Researcher: The target is an archaeal HTH arsR-type domain-containing protein: MLVDVLGKNPEVRILDHFLLHEDFEYTKSEIAKYAGISRATVYEKLPAILSNGLLVESKKIGKIVLYRLNLENPVVKELRALNFQIARNMAEVATGHIEPTIKKVSASSGVGVPA

The starting design is an 89-residue minibinder: DPEVFVIRAKKKDNKKRVFEILRTITREALRRAEKKGKTVKVQAESENGSMSKNLSGVNKETMLELDSFIEKILKMLDKGDVVISIIIQ

In silico complex, binder last:
């Protein structure tokens, strides 16, 4: 989702994974595996993501730390909203099902949300 | 009036992409339904049959149930086009 708009750099890959799995928590090893980046890259990039408050440490099992999306952060809430619109756009453009509400103009409004 | 999102998946579509779209839209539908004290019905229809799943709440257990149901939709998609309706009710 997010990588389809912003590109596939490591930070975006990490955030994209967590936006798809908001209710789950992961170790650094799992982040590397599921984001498709090296463990070294996770170690390099994760501190800034944590410092910006986008992920949090959710719990610790022995020496292993688990991380999750910080759902309380307003920036994360906006990323969730963006990710939803990306998903709708991809589904509607791919099917040709997007109904333009303003003919022949670049209108973004009026794609019907059912009542 | 129920809020409905309709996704028309083609047999040729990338399954990972279809999974991500369905998961993302349904999770948002679940979040909206929870705020209104409502539930979500996910209905999949094709020439070869139909199936549905009722879901309530936004939590790890519900998302695991949704993921399992989406895998069934992807198997249905192997056999032909599928129309998915995500209904807040």
């Amino acid at each position: 989702m997010l990588v389809d708009v912003l590109g596939k750099n490591p930070e975006v890959r990490i955030l994209d994974h967590f936006l798809l799995h908001e209710d789950f928590e992961y170790t650094k090893s799992e982040i590397a595996k599921y984001a498709g980046i090296s463990r070294a890259t996770v170690y390099e990039k994760l501190p800034a993501i944590l410092s910006n408050g986008l992920l949090v440490e959710s719990k610790k099992i022995g020496k292993i730390v688990l991380y999750r999306l910080n759902l309380e952060n307003p920036v994360v809430k906006e990323l969730r909203a963006l990710n939803f619109q990306i998903a709708r756009n991809m589904a509607e453009v791919a099917t040709g099902h997007i109904e333009p509400t303003i003919k022949k103009v670049s209108a973004s409004s009026g794609v019907g949300v059912p009542a | 009036d129920p809020e409905v999102f309709v996704i028309r998946a083609k047999k040729k579509d990338n399954k990972k992409r279809v999974f991500e779209i369905l998961r993302t839209i349904t999770r948002e539908a679940l979040r909206r339904a929870e705020k209104k004290g409502k539930t979500v019905k996910v209905q999949a229809e094709s020439e070869n049959g139909s199936m549905s799943k009722n879901l309530s709440g936004v939590n790890k257990e519900t998302m695991l149930e949704l993921d399992s149901f989406i895998e069934k939709i992807l198997k249905m998609l192997d056999k032909g086009d599928v129309v998915i309706s995500i209904i807040i009710q």

Where do they meet?

Modeller: The binder's first helix and first strand cover a largely nonpolar helical face of the target, including Phe84, Ala87, Met90 and Ala91. Its second helix reaches the target loop carrying Glu22, Asp23 and Phe24. All structures and outcomes here are model predictions, so experiments could disagree.

Researcher: For the first round, how would you describe the impact of Met63Asp on binding?

Modeller: Negligible, by prediction, so it is not kept. Met63, in the binder's second helix, rests against the target's Asp23 and Phe24. Aspartate still touches Phe24 but brings a like charge near Asp23. The pose shifts, and a new salt bridge from binder Arg31 to target Glu22 may compensate.

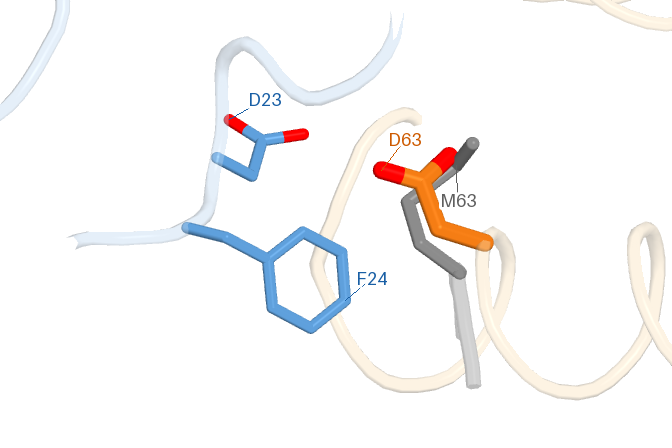
Met63Asp beside target Asp23 and Phe24, with the old side chain gray, the new one orange and target residues blue. The close-ups each come from a single predicted structure, whose polar contacts are dashed; the text counts only contacts that most of the models share.

Researcher: With Ile25Asp, would the complex be more or less stable?

Modeller: Far less stable, the prediction says. Ile25, in the binder's first helix, nestles against the target's Phe84, Ala87 and Arg88. With aspartate, no reliable binding arrangement emerges. Burying a charge against that mostly nonpolar patch is probably too costly.

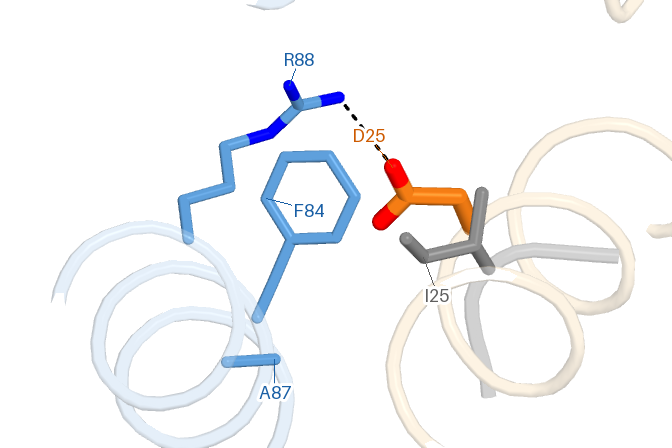
Ile25Asp with target Phe84, Ala87 and Arg88.

Researcher: Should Ile25Gln go into affinity maturation?

Modeller: No, it is predicted to undermine binding severely, and again the binder cannot be placed with confidence. Glutamine is neutral, so charge cannot be the whole problem. I infer that the patch around target Phe84 needs a hydrophobic partner.

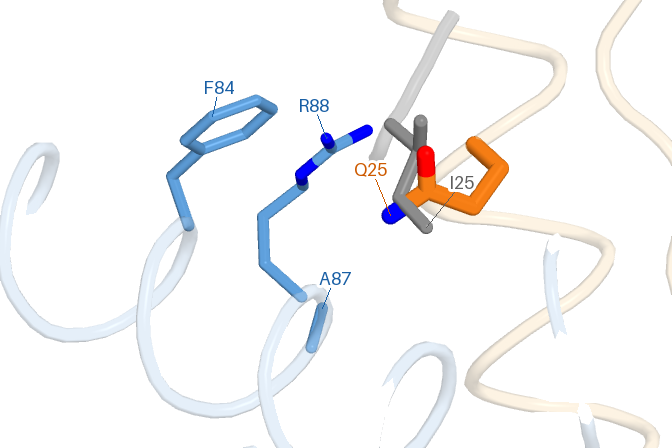
Ile25Gln with target Phe84, Ala87 and Arg88.

Researcher: Should I expect Arg17Val/Arg23Tyr/Glu28Met to boost binding?

Modeller: No, expect a decline. All three sit in the binder's first helix. Val17 keeps contact with target Met90 but gives up the salt bridge to Asp4. Tyr23 leans on target Leu20 where arginine hydrogen-bonded to its backbone, and Met28 touches target Phe84 as glutamate did. The pose moves, and binder Phe5 and Ile7 come off the target. This round alone cannot apportion blame.

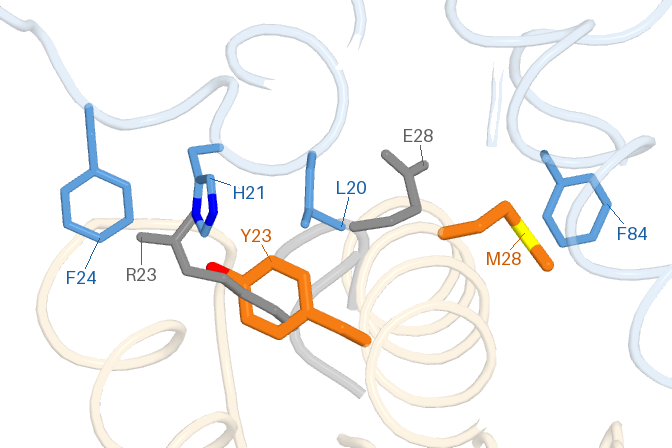
Arg23Tyr and Glu28Met with target Leu20, His21, Phe24 and Phe84.

Researcher: After Glu28Met alone, does binding go down?

Modeller: Yes, predicted binding goes down. Methionine looks a natural partner for the target's Phe84, yet glutamate already lies against that ring. The binder shifts, its Ile7 leaving target Ala91 and its Thr24 leaving Asn83. Glutamate may help set the pose, though the local contacts do not show how.

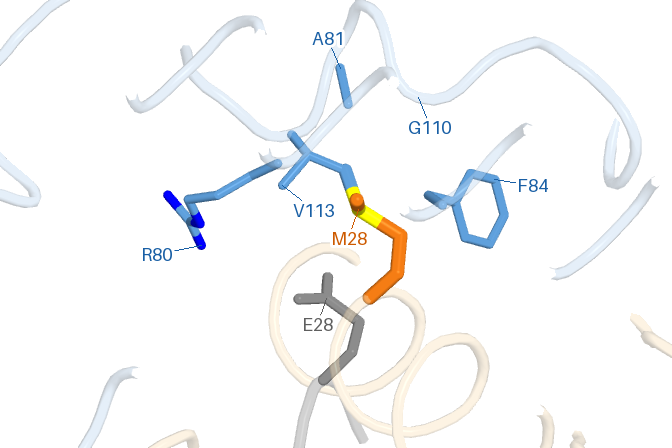
Glu28Met with target Arg80, Ala81, Phe84, Gly110 and Val113.

Researcher: Does Arg17Val by itself make this a weaker binder?

Modeller: No, computed binding is about unchanged. The salt bridge to target Asp4 disappears and valine only grazes Met90, so that ion pair seems to contribute little, as is common when water competes for both charges. The starting design remains the best design so far.

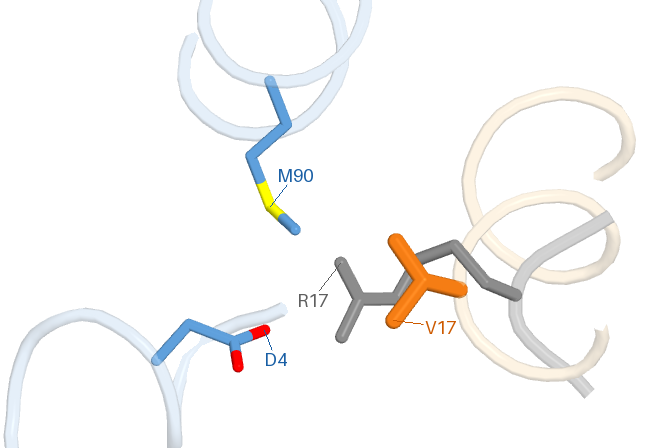
Arg17Val with target Asp4 and Met90.

Researcher: What impact does Arg23Glu/Arg32Lys/Leu64Val have?

Modeller: Strongly negative, most likely, going by the prediction. Glutamate cannot donate the hydrogen bond that binder Arg23 gives the backbone of target Leu20. Lys32, in the first helix, loses hold of target Phe84, and the shorter Val64, in the second, loses Phe24. The shifted pose gains salt bridges to target Arg80 and Glu22, evidently too little recompense. No single change can be blamed.

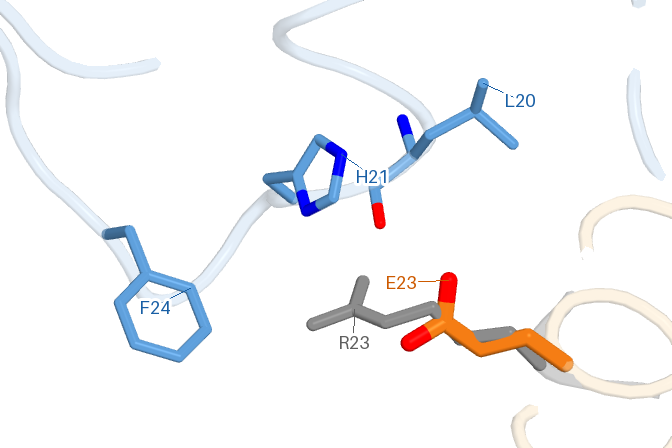
Arg23Glu with target Leu20, His21 and Phe24.

Researcher: Would Arg8Met leave the complex more or less stable?

Modeller: More stable, as modelled, and it becomes the best design so far. Arg8, on the binder's first strand, has no lasting contact with the target. Methionine settles against Val105 in the target's C-terminal stretch, and that added hydrophobic contact plausibly explains the gain. Binder Thr24 parts from target Asn83, which suggests that contact is dispensable.

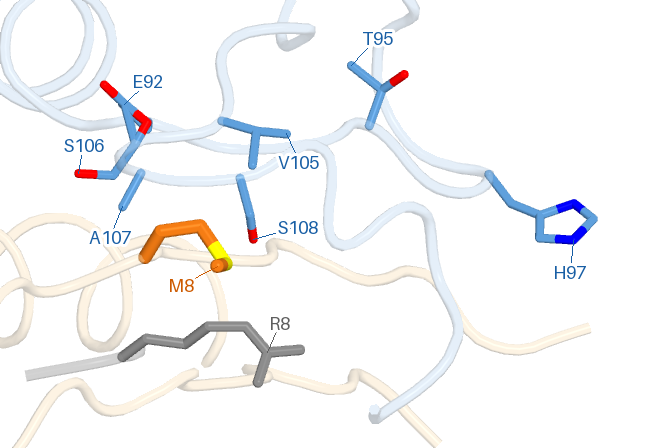
Arg8Met with target Glu92, Thr95, His97, Val105, Ser106, Ala107 and Ser108.

Researcher: Is Asp1His worth adding to that design for affinity maturation?

Modeller: No, it is predicted to undermine binding. At the binder's N-terminus, aspartate just brushes the target's His97, whereas histidine lies against Ile102. A firmer contact brings no benefit here, and the contacts leave the decline unexplained.

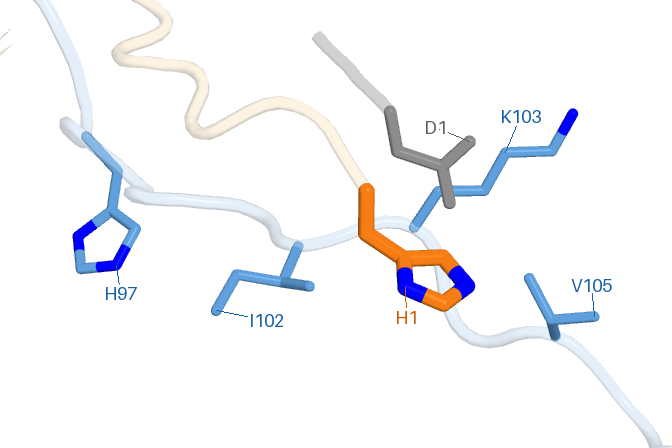
Asp1His with target His97, Ile102, Lys103 and Val105.

Researcher: Should I expect a boost from Val6Thr?

Modeller: No, a decline is predicted. Val6, on the binder's first strand, forms a backbone-to-backbone hydrogen bond with target Ala94. With threonine, the pose shifts and that bond is gone. The backbone atoms are the same, so the effect is presumably indirect, perhaps because replacing a methyl with a hydroxyl disturbs the local packing.

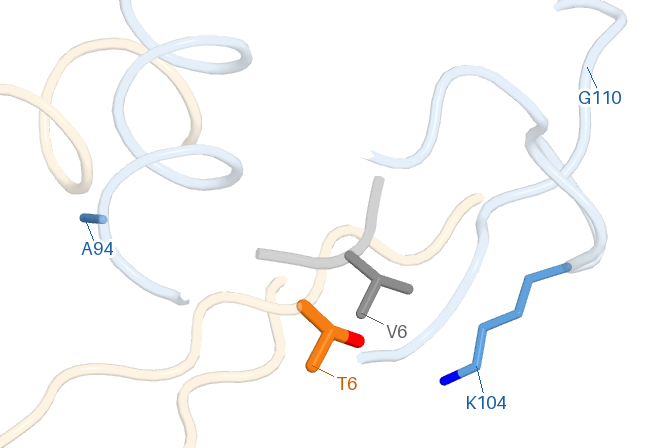
Val6Thr with target Ala94, Lys104 and Gly110.

Researcher: Does binding go down after Asp13Ser?

Modeller: No, it stays about level in the prediction, and the change is left out. Asp13, in a binder loop, makes no consistent contact. Serine skims the target's Ala94 and Thr95 in a shifted pose, apparently too lightly to matter.

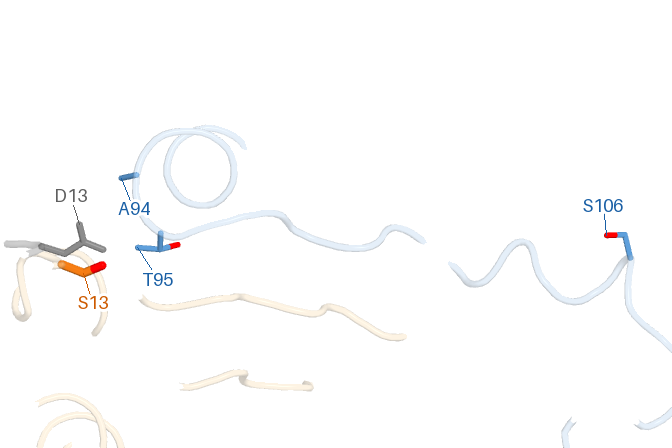
Asp13Ser with target Ala94, Thr95 and Ser106.

Researcher: Does Asn59Asp make the binder weaker?

Modeller: Yes, weaker by prediction. In this binder loop, both side chains make only glancing contact with the target's Asp23, though the pose moves. A new negative charge near an acidic loop could be unwelcome, but Met63Asp was tolerated there, so the explanation is tentative.

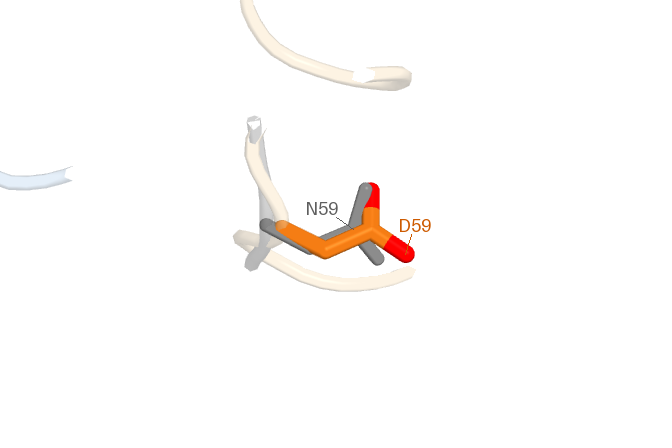
Asn59Asp, with the old binder laid onto the new pose and no target residue close enough to be drawn.

Researcher: How would you describe the impact of Lys36Arg/Val58Gly/Lys60Arg?

Modeller: Strongly positive in the prediction, so all three join Met8 in the best design so far. The binder's direct contacts hardly differ: position 36, in the first helix, stays clear of the target, loop position 58 still grazes target Asp23, and position 60, in the second helix, still rests on Phe24. In a shifted pose, binder Arg31 lies against target Arg80 and forms a salt bridge with Glu22. That bridge has appeared before without any gain, so a better overall fit may be responsible. None of the three earns separate credit.

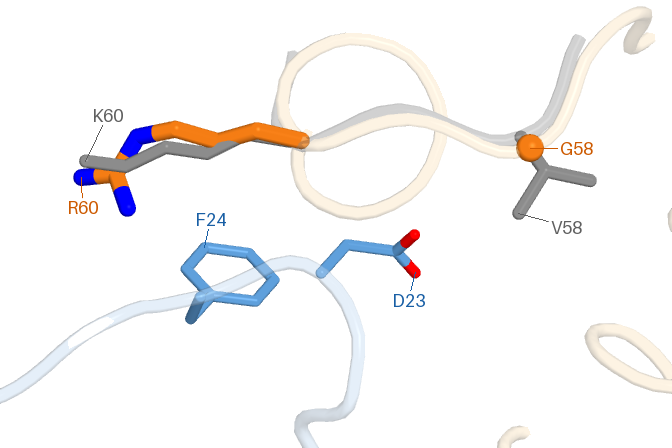
Lys60Arg and Val58Gly with target Asp23 and Phe24.

Researcher: If Phe5Ile/Ile7Tyr/Ile25Lys went in, would the complex be more or less stable?

Modeller: Much less stable, as computed, with no dependable pose. In the best design so far, binder Phe5, Ile7 and Ile25 all enclose the target's Ile98, and Phe5 and Ile25 also meet Phe84. These changes reshape that hydrophobic cluster and put a charge inside it. Lys25 is a natural suspect given the earlier rounds, but the two strand changes could contribute.

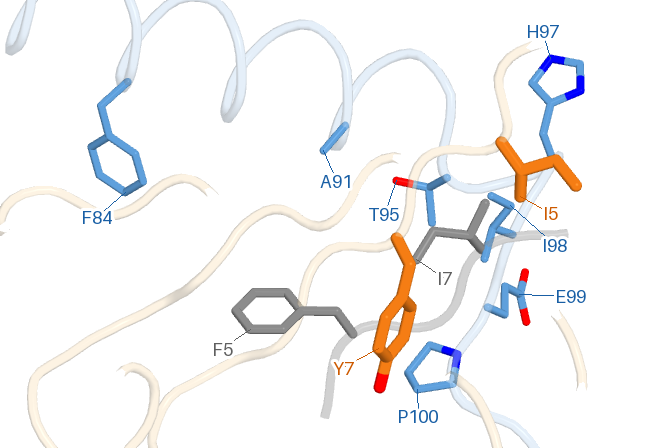
Ile7Tyr and Phe5Ile with target Phe84, Ala91, Thr95, His97, Ile98, Glu99 and Pro100.

Researcher: Should Phe5Tyr/Arg23Gln/Leu64Ala go into affinity maturation?

Modeller: No, the set is predicted to undermine binding badly. Tyr5 keeps target Phe84 but loses Ile98. Gln23 gives up the hydrogen bond to target Leu20 and the contact with His21. Ala64 no longer reaches target Phe24, and binder Met63 lets go of it too. Binder Arg27 and Arg60 find new hydrogen bonds to the target's backbone, but the combined losses seem to outweigh them.

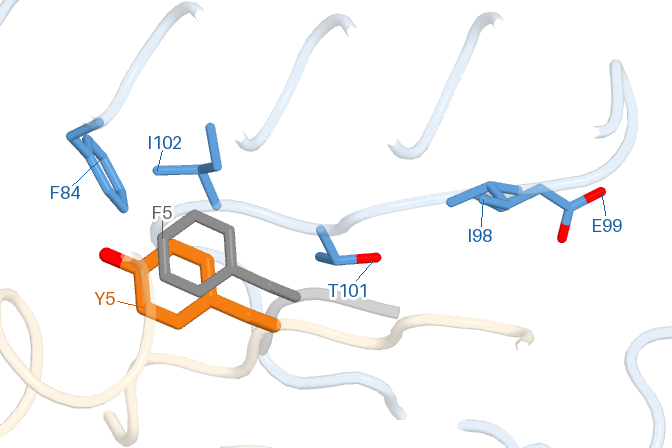
Phe5Tyr with target Phe84, Ile98, Glu99, Thr101 and Ile102.

Researcher: Should I expect Ile25Glu to boost binding?

Modeller: No, expect a steep decline, with no convincing complex modelled. Isoleucine fits among the target's Phe84, Ala87 and Ile98. Glutamate reaches further than aspartate yet fares similarly, which again suggests that this pocket cannot replace the water a polar side chain would shed.

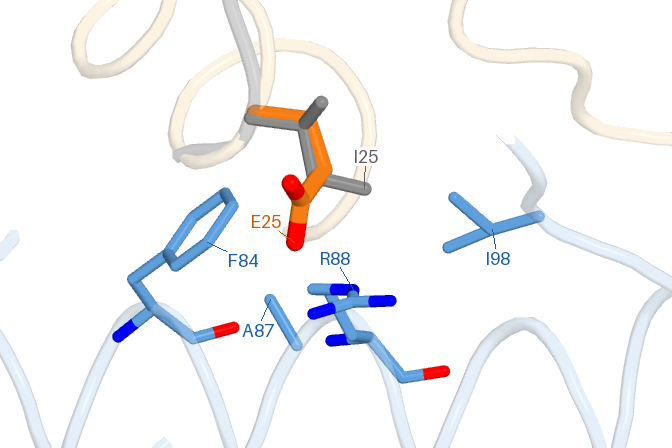
Ile25Glu, laid onto the earlier design's pose, with target Phe84, Ala87, Arg88 and Ile98.

Researcher: After Leu64Tyr, does binding go down?

Modeller: No, predicted binding stays roughly level, so leucine is retained. Tyrosine preserves the contact with target Phe24, and the shifted pose brings binder Met63 against Asp23. Unlike valine and alanine, both leucine and tyrosine seem long enough to reach the ring.

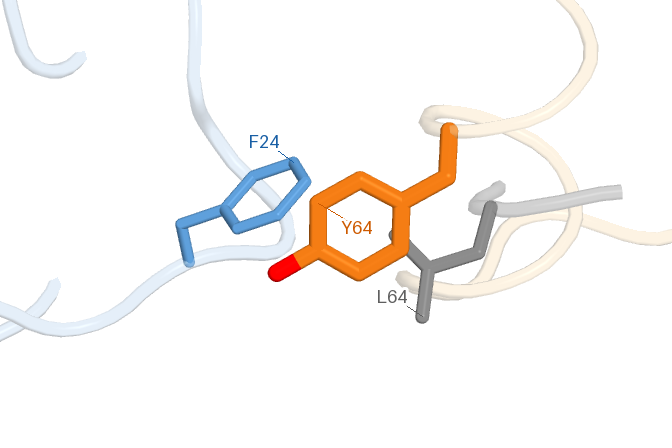
Leu64Tyr with target Phe24.

Researcher: Which design comes out best overall?

Modeller: The one carrying Arg8Met/Lys36Arg/Val58Gly/Lys60Arg. It is predicted to bind far better than the start, with a confidently modelled interface. Its sequence is: DPEVFVIMAKKKDNKKRVFEILRTITREALRRAEKRGKTVKVQAESENGSMSKNLSGGNRETMLELDSFIEKILKMLDKGDVVISIIIQ

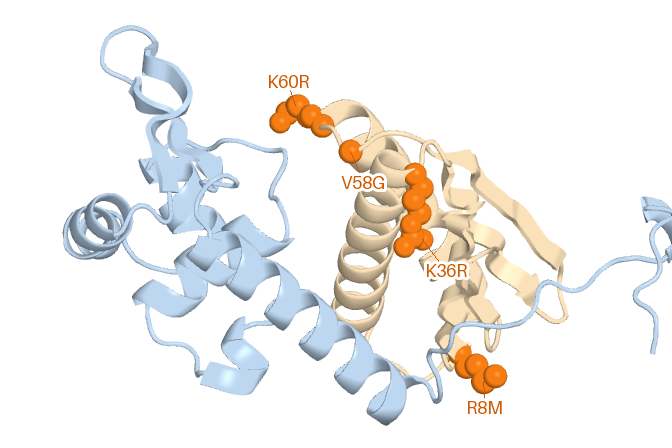
The final complex, with the target pale blue, the binder pale orange and side chains that differ from the start as orange spheres.

Researcher: What does this target want from a binder?

Modeller: The predictions favor a hydrophobic centre over target Phe84, Ala87, Met90, Ala91 and Ile98, supplied by binder Phe5, Ile7, Ile21 and Ile25. Position 25 has the clearest evidence: aspartate, glutamine and glutamate each wreck the modelled complex. On the first strand, they favor Val6, whose backbone now bonds to target Ile98, and methionine over arginine at 8, although its Val105 contact is not evident in the final interface.

Around that centre, they favor keeping Glu28 and Arg32 against target Phe84, Arg27 and Arg31 facing the acidic loop, and Arg23 bonded to the backbone of Leu20. Target Phe24 is covered by binder Arg60, Met63 and a large side chain at 64. Support for positions 5, 7, 23, 32 and 60, and against small residues at 64, comes from combined changes, while positions 21, 27 and 31 are judged from contacts alone.

Binder positions 13, 17 and 63 tolerate the changes tried. The predictions argue against His1, Thr6, Met28 and Asp59, and above all against polar or charged side chains at position 25.